User: The target is a PepSY domain-containing protein: MAQTQPRHSGQAASASSEPAKDGYNRVMNSKLCTTAPRSEWLPEDEMKLLAQHRGYRIKTFKADGNNCYEIYGFNQLNQIVEAYFDPVTSKLLHQNIAK

The starting minibinder is: NIDEEAEEIIALIVALMKEARKLPKKNRKGVARRYKKVKKKLKNMVKGAPEYTPELKKHVKFIMKLLKKLGSIIKAN

Computed backbone of the complex, before any changes:
């Protein structure tokens, strides 16, 4: 299957918020939490309320370069986590559990 | 289960808050009607539960907080 088609319009554009590796981000755009524009994202305070309700204790909160709301803190089992949320739907997409 | 029912209600409220923010006040009647339906959905969730557990109480308190936010957004100019 030829992958030389240049029409990666919505997906390629959404990965550009990080300062490095635009080509890498285009290839890895399946790592994006959303392709929706920032105007469709939940306000940060509402995402924090939802996460806290779901048992997260938040140490840091940020919008990351992959269009995710990222929470660094503790989950409901008191594990140290890096949790990635879809900023449009508030759904947990992935979390990394630290030792 | 109760956690899934609560999350469905939360998702409905979040969607309504987004919709209400995009609309001028005069165009929010549909959102206000659905807001009332979500309040009924919350009552039905509580009524259908076999007991009022601490988990259910936690969901009810949070959903009521979100409904209060939604009500404020619907009324805002």
């Amino acid at each position: 299957m030829a992958q030389t088609q240049p029409r990666h319009s919505g997906q390629a554009a959404s990965a550009s918020s990080e300062p490095a590796k635009d080509g890498y981000n285009r290839v890895m755009n399946s790592k994006l939490c959303t392709t929706a524009p920032r105007s469709e994202w939940l306000p940060e305070d509402e995402m924090k309320l939802l996460a806290q309700h779901r048992g997260y204790r938040i140490k840091t909160f940020k919008a990351d370069g992959n269009n995710c709301y990222e929470i660094y803190g503790f989950n409901q089992l008191n594990q140290i986590v890096e949790a990635y949320f879809d900023p449009v739907t508030s759904k947990l997409l992935h979390q990394n559990i630290a030792k | 289960n109760i956690d899934e029912e609560a999350e469905e209600i939360i998702a409905l409220i979040v969607a309504l808050m987004k919709e209400a923010r995009k609309l001028p006040k005069k165009n929010r009647k549909g959102v206000a009607r659905r807001y009332k339906k979500v309040k009924k959905k919350l009552k039905n969730m509580v009524k259908g539960a076999p007991e009022y557990t601490p988990e259910l109480k936690k969901h009810v308190k949070f959903i009521m907080k979100l409904l209060k936010k939604l009500g404020s957004i619907i009324k805002a100019n």

Where do they meet?

Model: The binder's first and third helices lie against a site that mixes nonpolar residues, including Leu42, Leu49, Leu50 and Val88, with acidic Glu40, Asp45 and Glu46. The target's His53 and Arg54 also take part. All structures and outcomes here come from computation, with no experimental measurement.

User: The first candidate changes binder His59 to Arg. What happens?

Model: His59 rests against target His53 and hydrogen-bonds to it. With arginine, predicted affinity is far lower, so the start remains the incumbent, the best design so far. Arg59 keeps the packing but loses the hydrogen bond, probably because its longer chain misplaces the polar group.

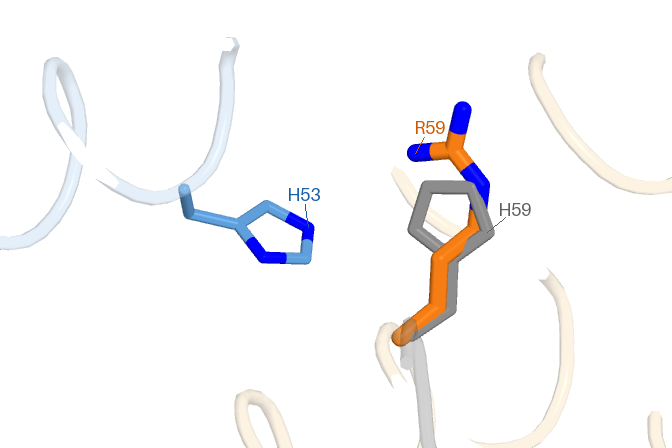
Binder His59 to Arg beside target His53, with the old side chain gray, the new one orange and target residues blue. Dashes in these pictures mark polar contacts in a single prediction; the text goes by what most predictions agree on, which may be fewer bonds.

User: What about Val14 to Ser with Lys69 to Arg?

Model: Val14 touches target Leu42, while Lys69 forms salt bridges with target Asp45 and Glu46. Predicted affinity is about the same, and the incumbent stays. Ser14 only grazes target Leu50, but Arg69 keeps the bridges and reaches target Leu49, so a loss and a gain may cancel.

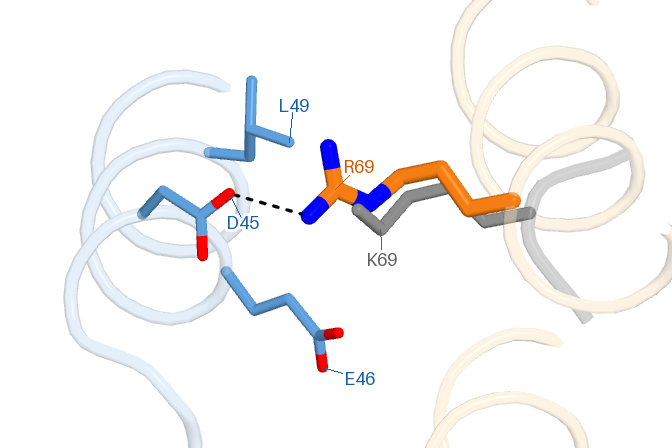
Binder Lys69 to Arg, with target Asp45, Glu46 and Leu49.

User: And Val14 to Trp with Met17 to Asn?

Model: These residues sit against target Leu42 and Glu46, respectively. The modelled interface deteriorates sharply. The binder cannot be placed reliably, so its new contacts are unknown. Tryptophan may be too bulky here, though either edit could be responsible.

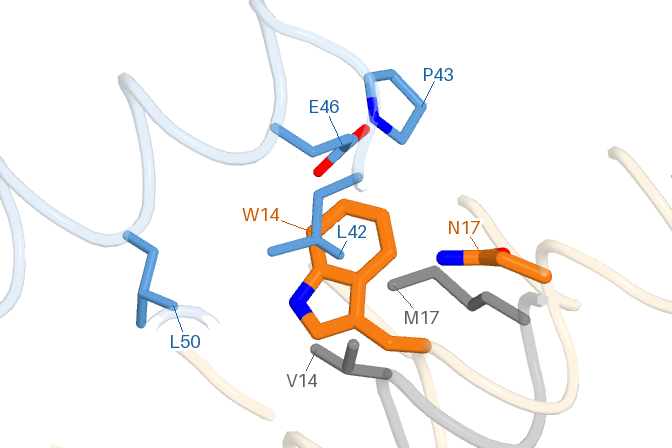
Binder Val14 to Trp and Met17 to Asn, with target Leu42, Pro43, Glu46 and Leu50.

User: How does Ile10 to Phe with Phe62 to Val fare?

Model: Ile10 just brushes target Leu50 and His53, whereas Phe62 lies across both and Leu49. Predicted affinity is much lower. No dependable arrangement of the complex emerges. Enlarging one side chain while shrinking the other may spoil the fit, but this candidate cannot separate their effects.

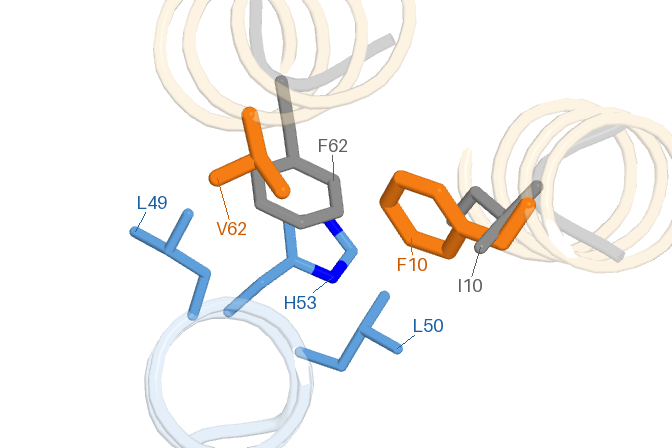
Binder Phe62 to Val and Ile10 to Phe, with target Leu49, Leu50 and His53.

User: What comes of Ala11 to Ser with Lys65 to Met?

Model: Ala11 has no stable target contact, and Lys65 scarcely reaches target Leu49. The modelled interface improves, and both edits enter the incumbent. Met65 settles against Leu49, while Ser11 finds no consistent partner. An uncharged, nonpolar chain plausibly suits that leucine, although neither edit can be credited alone.

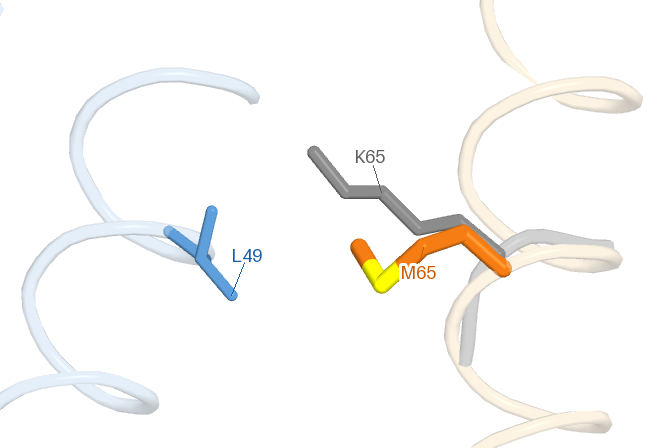
Binder Lys65 to Met, with target Leu49.

User: From there, Arg21 to Gln with Met65 to Phe?

Model: Arg21 leans on target Pro43 and forms a salt bridge with Glu46; Met65 touches target Leu49. This pair leaves predicted affinity far lower. Phe65 still meets Leu49, but Gln21 only skims target Glu40, and binder Met17 leaves Glu46. The missing salt bridge is a likely cause, though the phenylalanine may contribute.

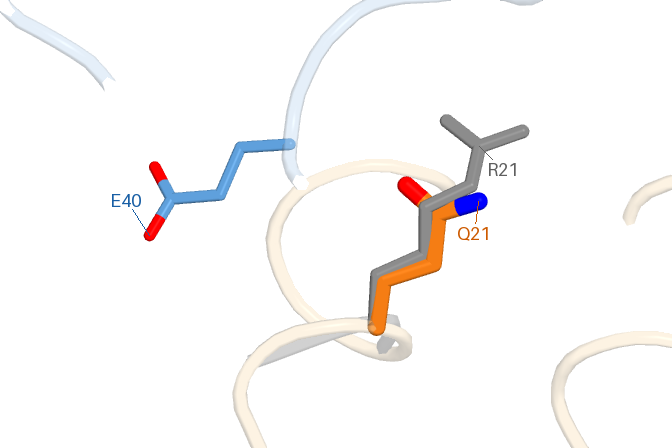
Binder Arg21 to Gln, with target Glu40 and the old binder laid onto the new pose.

User: What does Phe62 to Gly do?

Model: The ring covers target Leu49, Leu50 and His53. Without it, the modelled interface deteriorates severely. Gly62 hardly reaches His53, and other contacts rearrange. Removing the side chain altogether probably leaves a gap, and glycine also tends to destabilize helices.

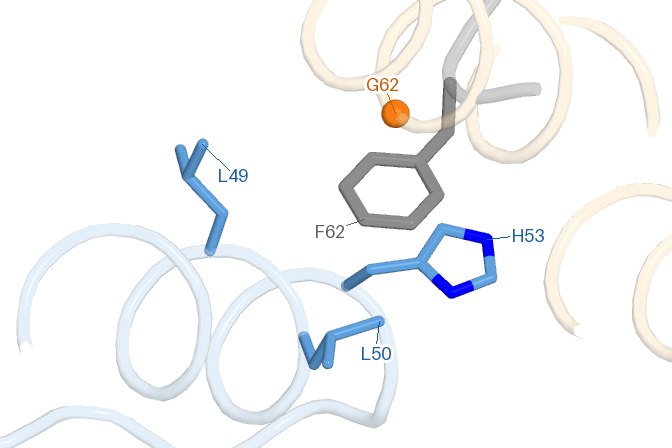
Binder Phe62 to Gly, with target Leu49, Leu50 and His53.

User: How about His59 to Asp with Ala76 to Ser?

Model: His59 both packs and hydrogen-bonds with target His53; Ala76, in a loop, has no regular target contact. Predicted affinity is lower. Asp59 retains the hydrogen bond without the packing, and Ser76 stays unengaged. Histidine may be favored for supplying both interactions, though the second edit clouds the comparison.

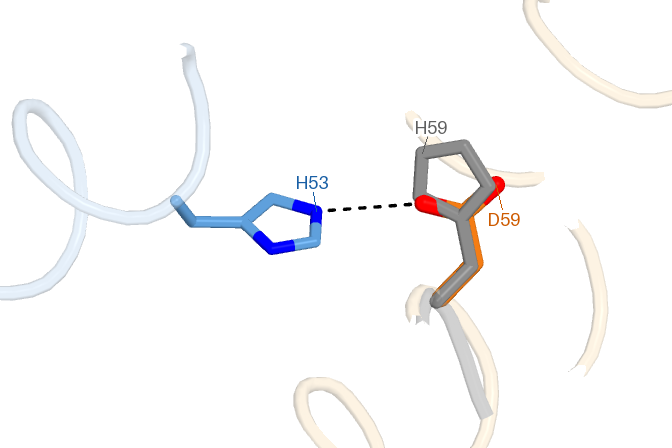
Binder His59 to Asp, with target His53.

User: And Gly30 to Glu?

Model: Gly30 sits in the binder's second helix, with no lasting target contact. Predicted affinity is higher, making this the incumbent. Glu30 has no partner either, but binder Val14 gains contact with target Thr89, and binder Lys18 forms a salt bridge with target Glu40. Glutamate favors helices more than glycine does, so it may help indirectly by steadying the fold.

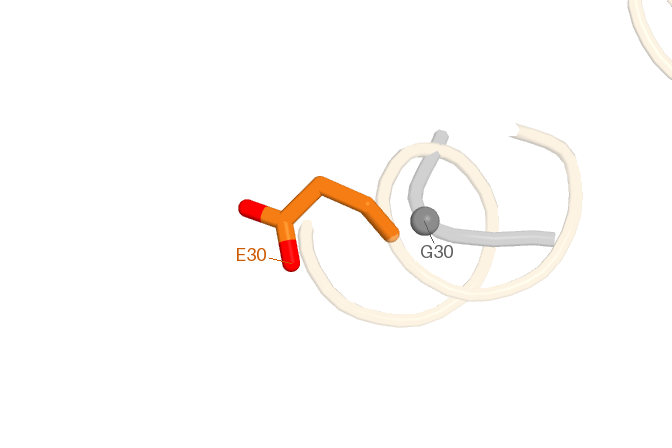
Binder Gly30 to Glu, with no target residue close enough to draw.

User: What follows from Met65 to Leu?

Model: Met65 lies against target Leu49. The modelled interface holds about level, so methionine stays. Leu65 makes only glancing contact with Leu49, suggesting that close packing here is not essential.

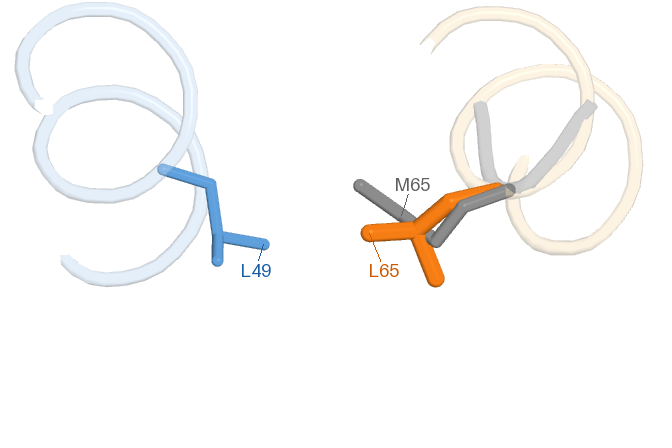
Binder Met65 to Leu, with target Leu49.

User: What about Lys18 to Val?

Model: Lys18 touches target Val88 and Glu40, forming a salt bridge with the latter. The modelled interface improves, and Val18 joins the incumbent. It nestles against target Leu42 and Val88, while binder Lys22 gains packing with Glu40. A compact nonpolar chain probably suits this patch well enough to outweigh the lost bridge.

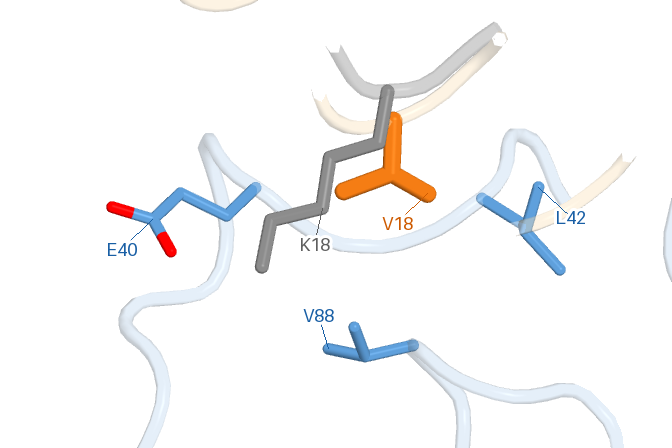
Binder Lys18 to Val, with target Glu40, Leu42 and Val88.

User: How does Arg21 to Tyr compare?

Model: Arg21 still contacts target Pro43 and pairs with Glu46. Tyrosine gives lower predicted affinity. It lies against both residues and hydrogen-bonds to Glu46, but a neutral group apparently cannot replace the positive charge beside that acid.

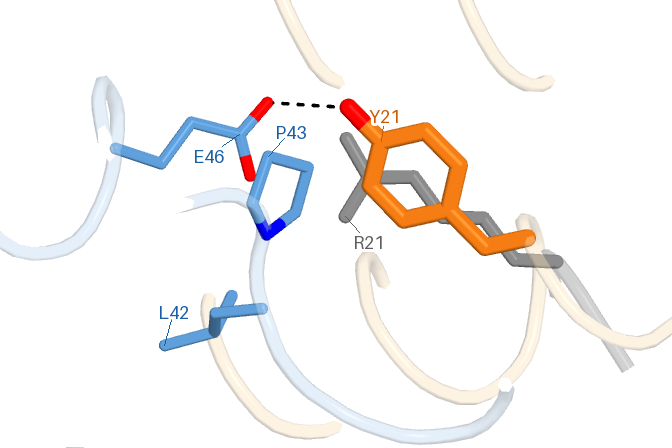
Binder Arg21 to Tyr, with target Leu42, Pro43 and Glu46.

User: And Arg21 to Val?

Model: The same contacts with target Pro43 and Glu46 are in play. Predicted affinity is lower than the incumbent's. Val21 makes no sustained target contact, and binder Val18 loses target Leu42. Valine seems to lack both the reach and the charge this position calls for.

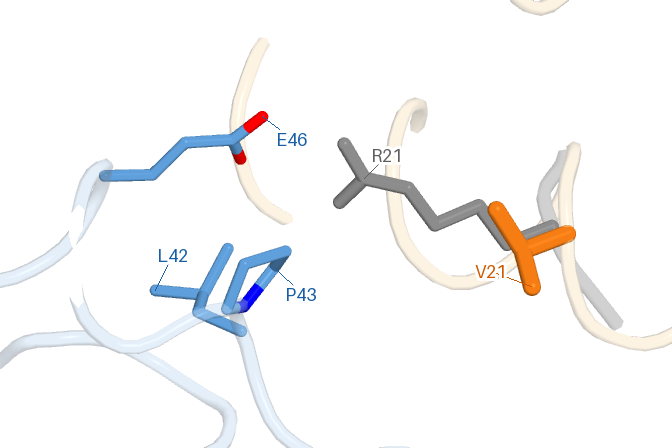
Binder Arg21 to Val, with target Leu42, Pro43 and Glu46.

User: What happens with Phe62 to Tyr?

Model: Phe62 spans target Leu49, Leu50 and His53. The modelled interface deteriorates. Tyr62 keeps those contacts and hydrogen-bonds to the Leu50 backbone, but binder Val14 loses Leu50 and binder Met65 loses Leu49. Accommodating the hydroxyl may disturb the surrounding packing.

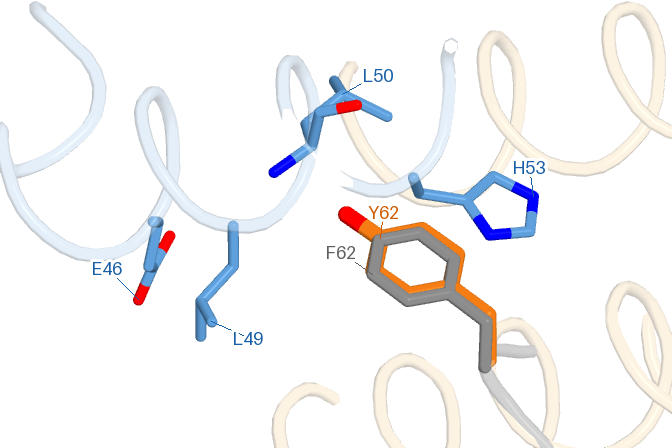
Binder Phe62 to Tyr, with target Glu46, Leu49, Leu50 and His53.

User: And Phe62 to Val by itself?

Model: This again replaces the ring over target Leu49, Leu50 and His53. Predicted affinity is essentially unchanged, and the incumbent keeps Phe62. Val62 touches only His53, while binder Lys69 gains a salt bridge with target Asp45. The contacts don't fully explain this tolerance. It casts suspicion on Ile10 to Phe in the earlier pair, though other positions have since changed.

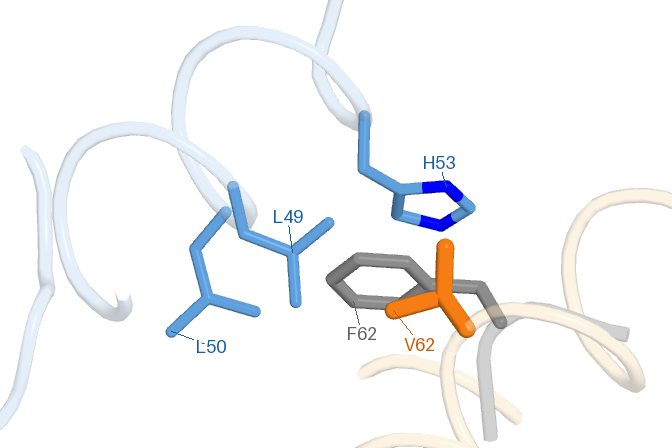
Binder Phe62 to Val, with target Leu49, Leu50 and His53.

User: What about Val14 to Leu with Phe62 to Ile?

Model: Val14 now sits among target Leu42, Leu50 and Thr89, and Phe62 meets target Leu49, Leu50 and His53. Here the modelled interface deteriorates greatly. Ile62 preserves the ring's partners, but Leu14 keeps only Leu42, and binder Val18 and Arg21 lose packing. The larger leucine may push the first helix away, although its effect is not isolated.

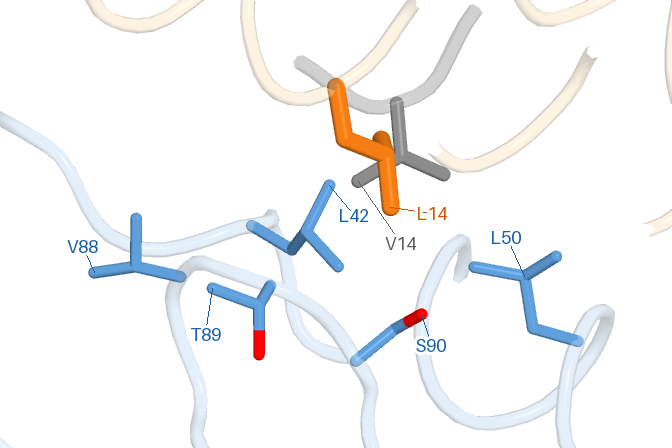
Binder Val14 to Leu, with target Leu42, Leu50, Val88, Thr89 and Ser90.

User: How does Val60 to Met fare?

Model: Val60, in the binder's third helix, has no persistent target contact. Predicted affinity stays about the same, so valine remains. Met60 does not engage the target either, which probably explains the indifference.

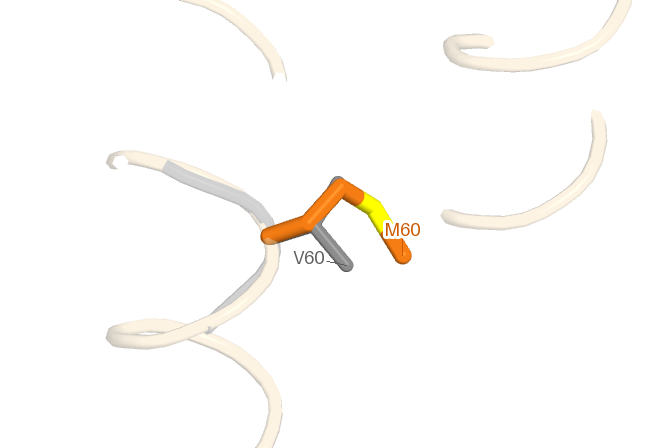
Binder Val60 to Met, with no target residue close enough to draw.

User: Which design is best overall?

Model: The incumbent carrying Ala11 to Ser, Lys18 to Val, Gly30 to Glu and Lys65 to Met. Its predicted affinity is far higher than the start's, and its interface is modelled with confidence.

Its sequence is: NIDEEAEEIISLIVALMVEARKLPKKNRKEVARRYKKVKKKLKNMVKGAPEYTPELKKHVKFIMMLLKKLGSIIKAN

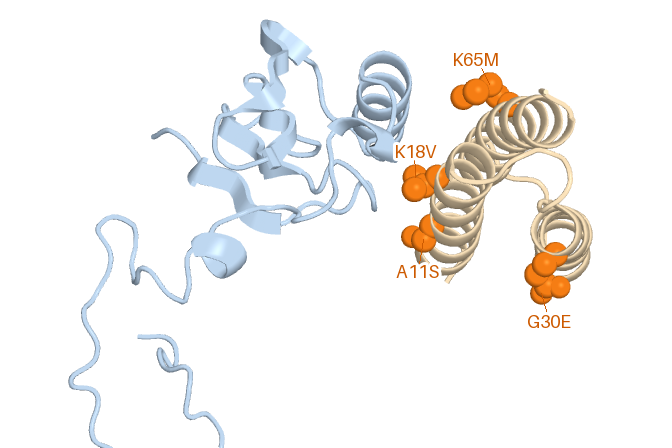
The whole complex, with the target pale blue, the binder pale orange and side chains that differ from the start as orange spheres.

User: What does this target want from a binder?

Model: On the binder's first helix, the predictions favor compact nonpolar residues, Val14 and Val18, against the target patch around Leu42. Charged residues flank them: Arg21 pairs with target Glu46, Lys22 with target Glu40, and Glu7 with target Arg54, though only Arg21 is probed by edits. In the best design, Ser11 also hydrogen-bonds to target Lys91.

On the third helix, they favor His59 for packing and hydrogen bonding with target His53, and nonpolar chains near target Leu49 and Leu50: Phe or Val at 62, and Met or Leu at 65. Away from the interface, Glu is preferred to Gly at 30.

The predictions argue against removing the charge at binder position 21, putting Arg or probably Asp at 59, and using Gly or Tyr at 62. Larger residues at 10 and 14 also look risky, although that evidence comes only from paired edits.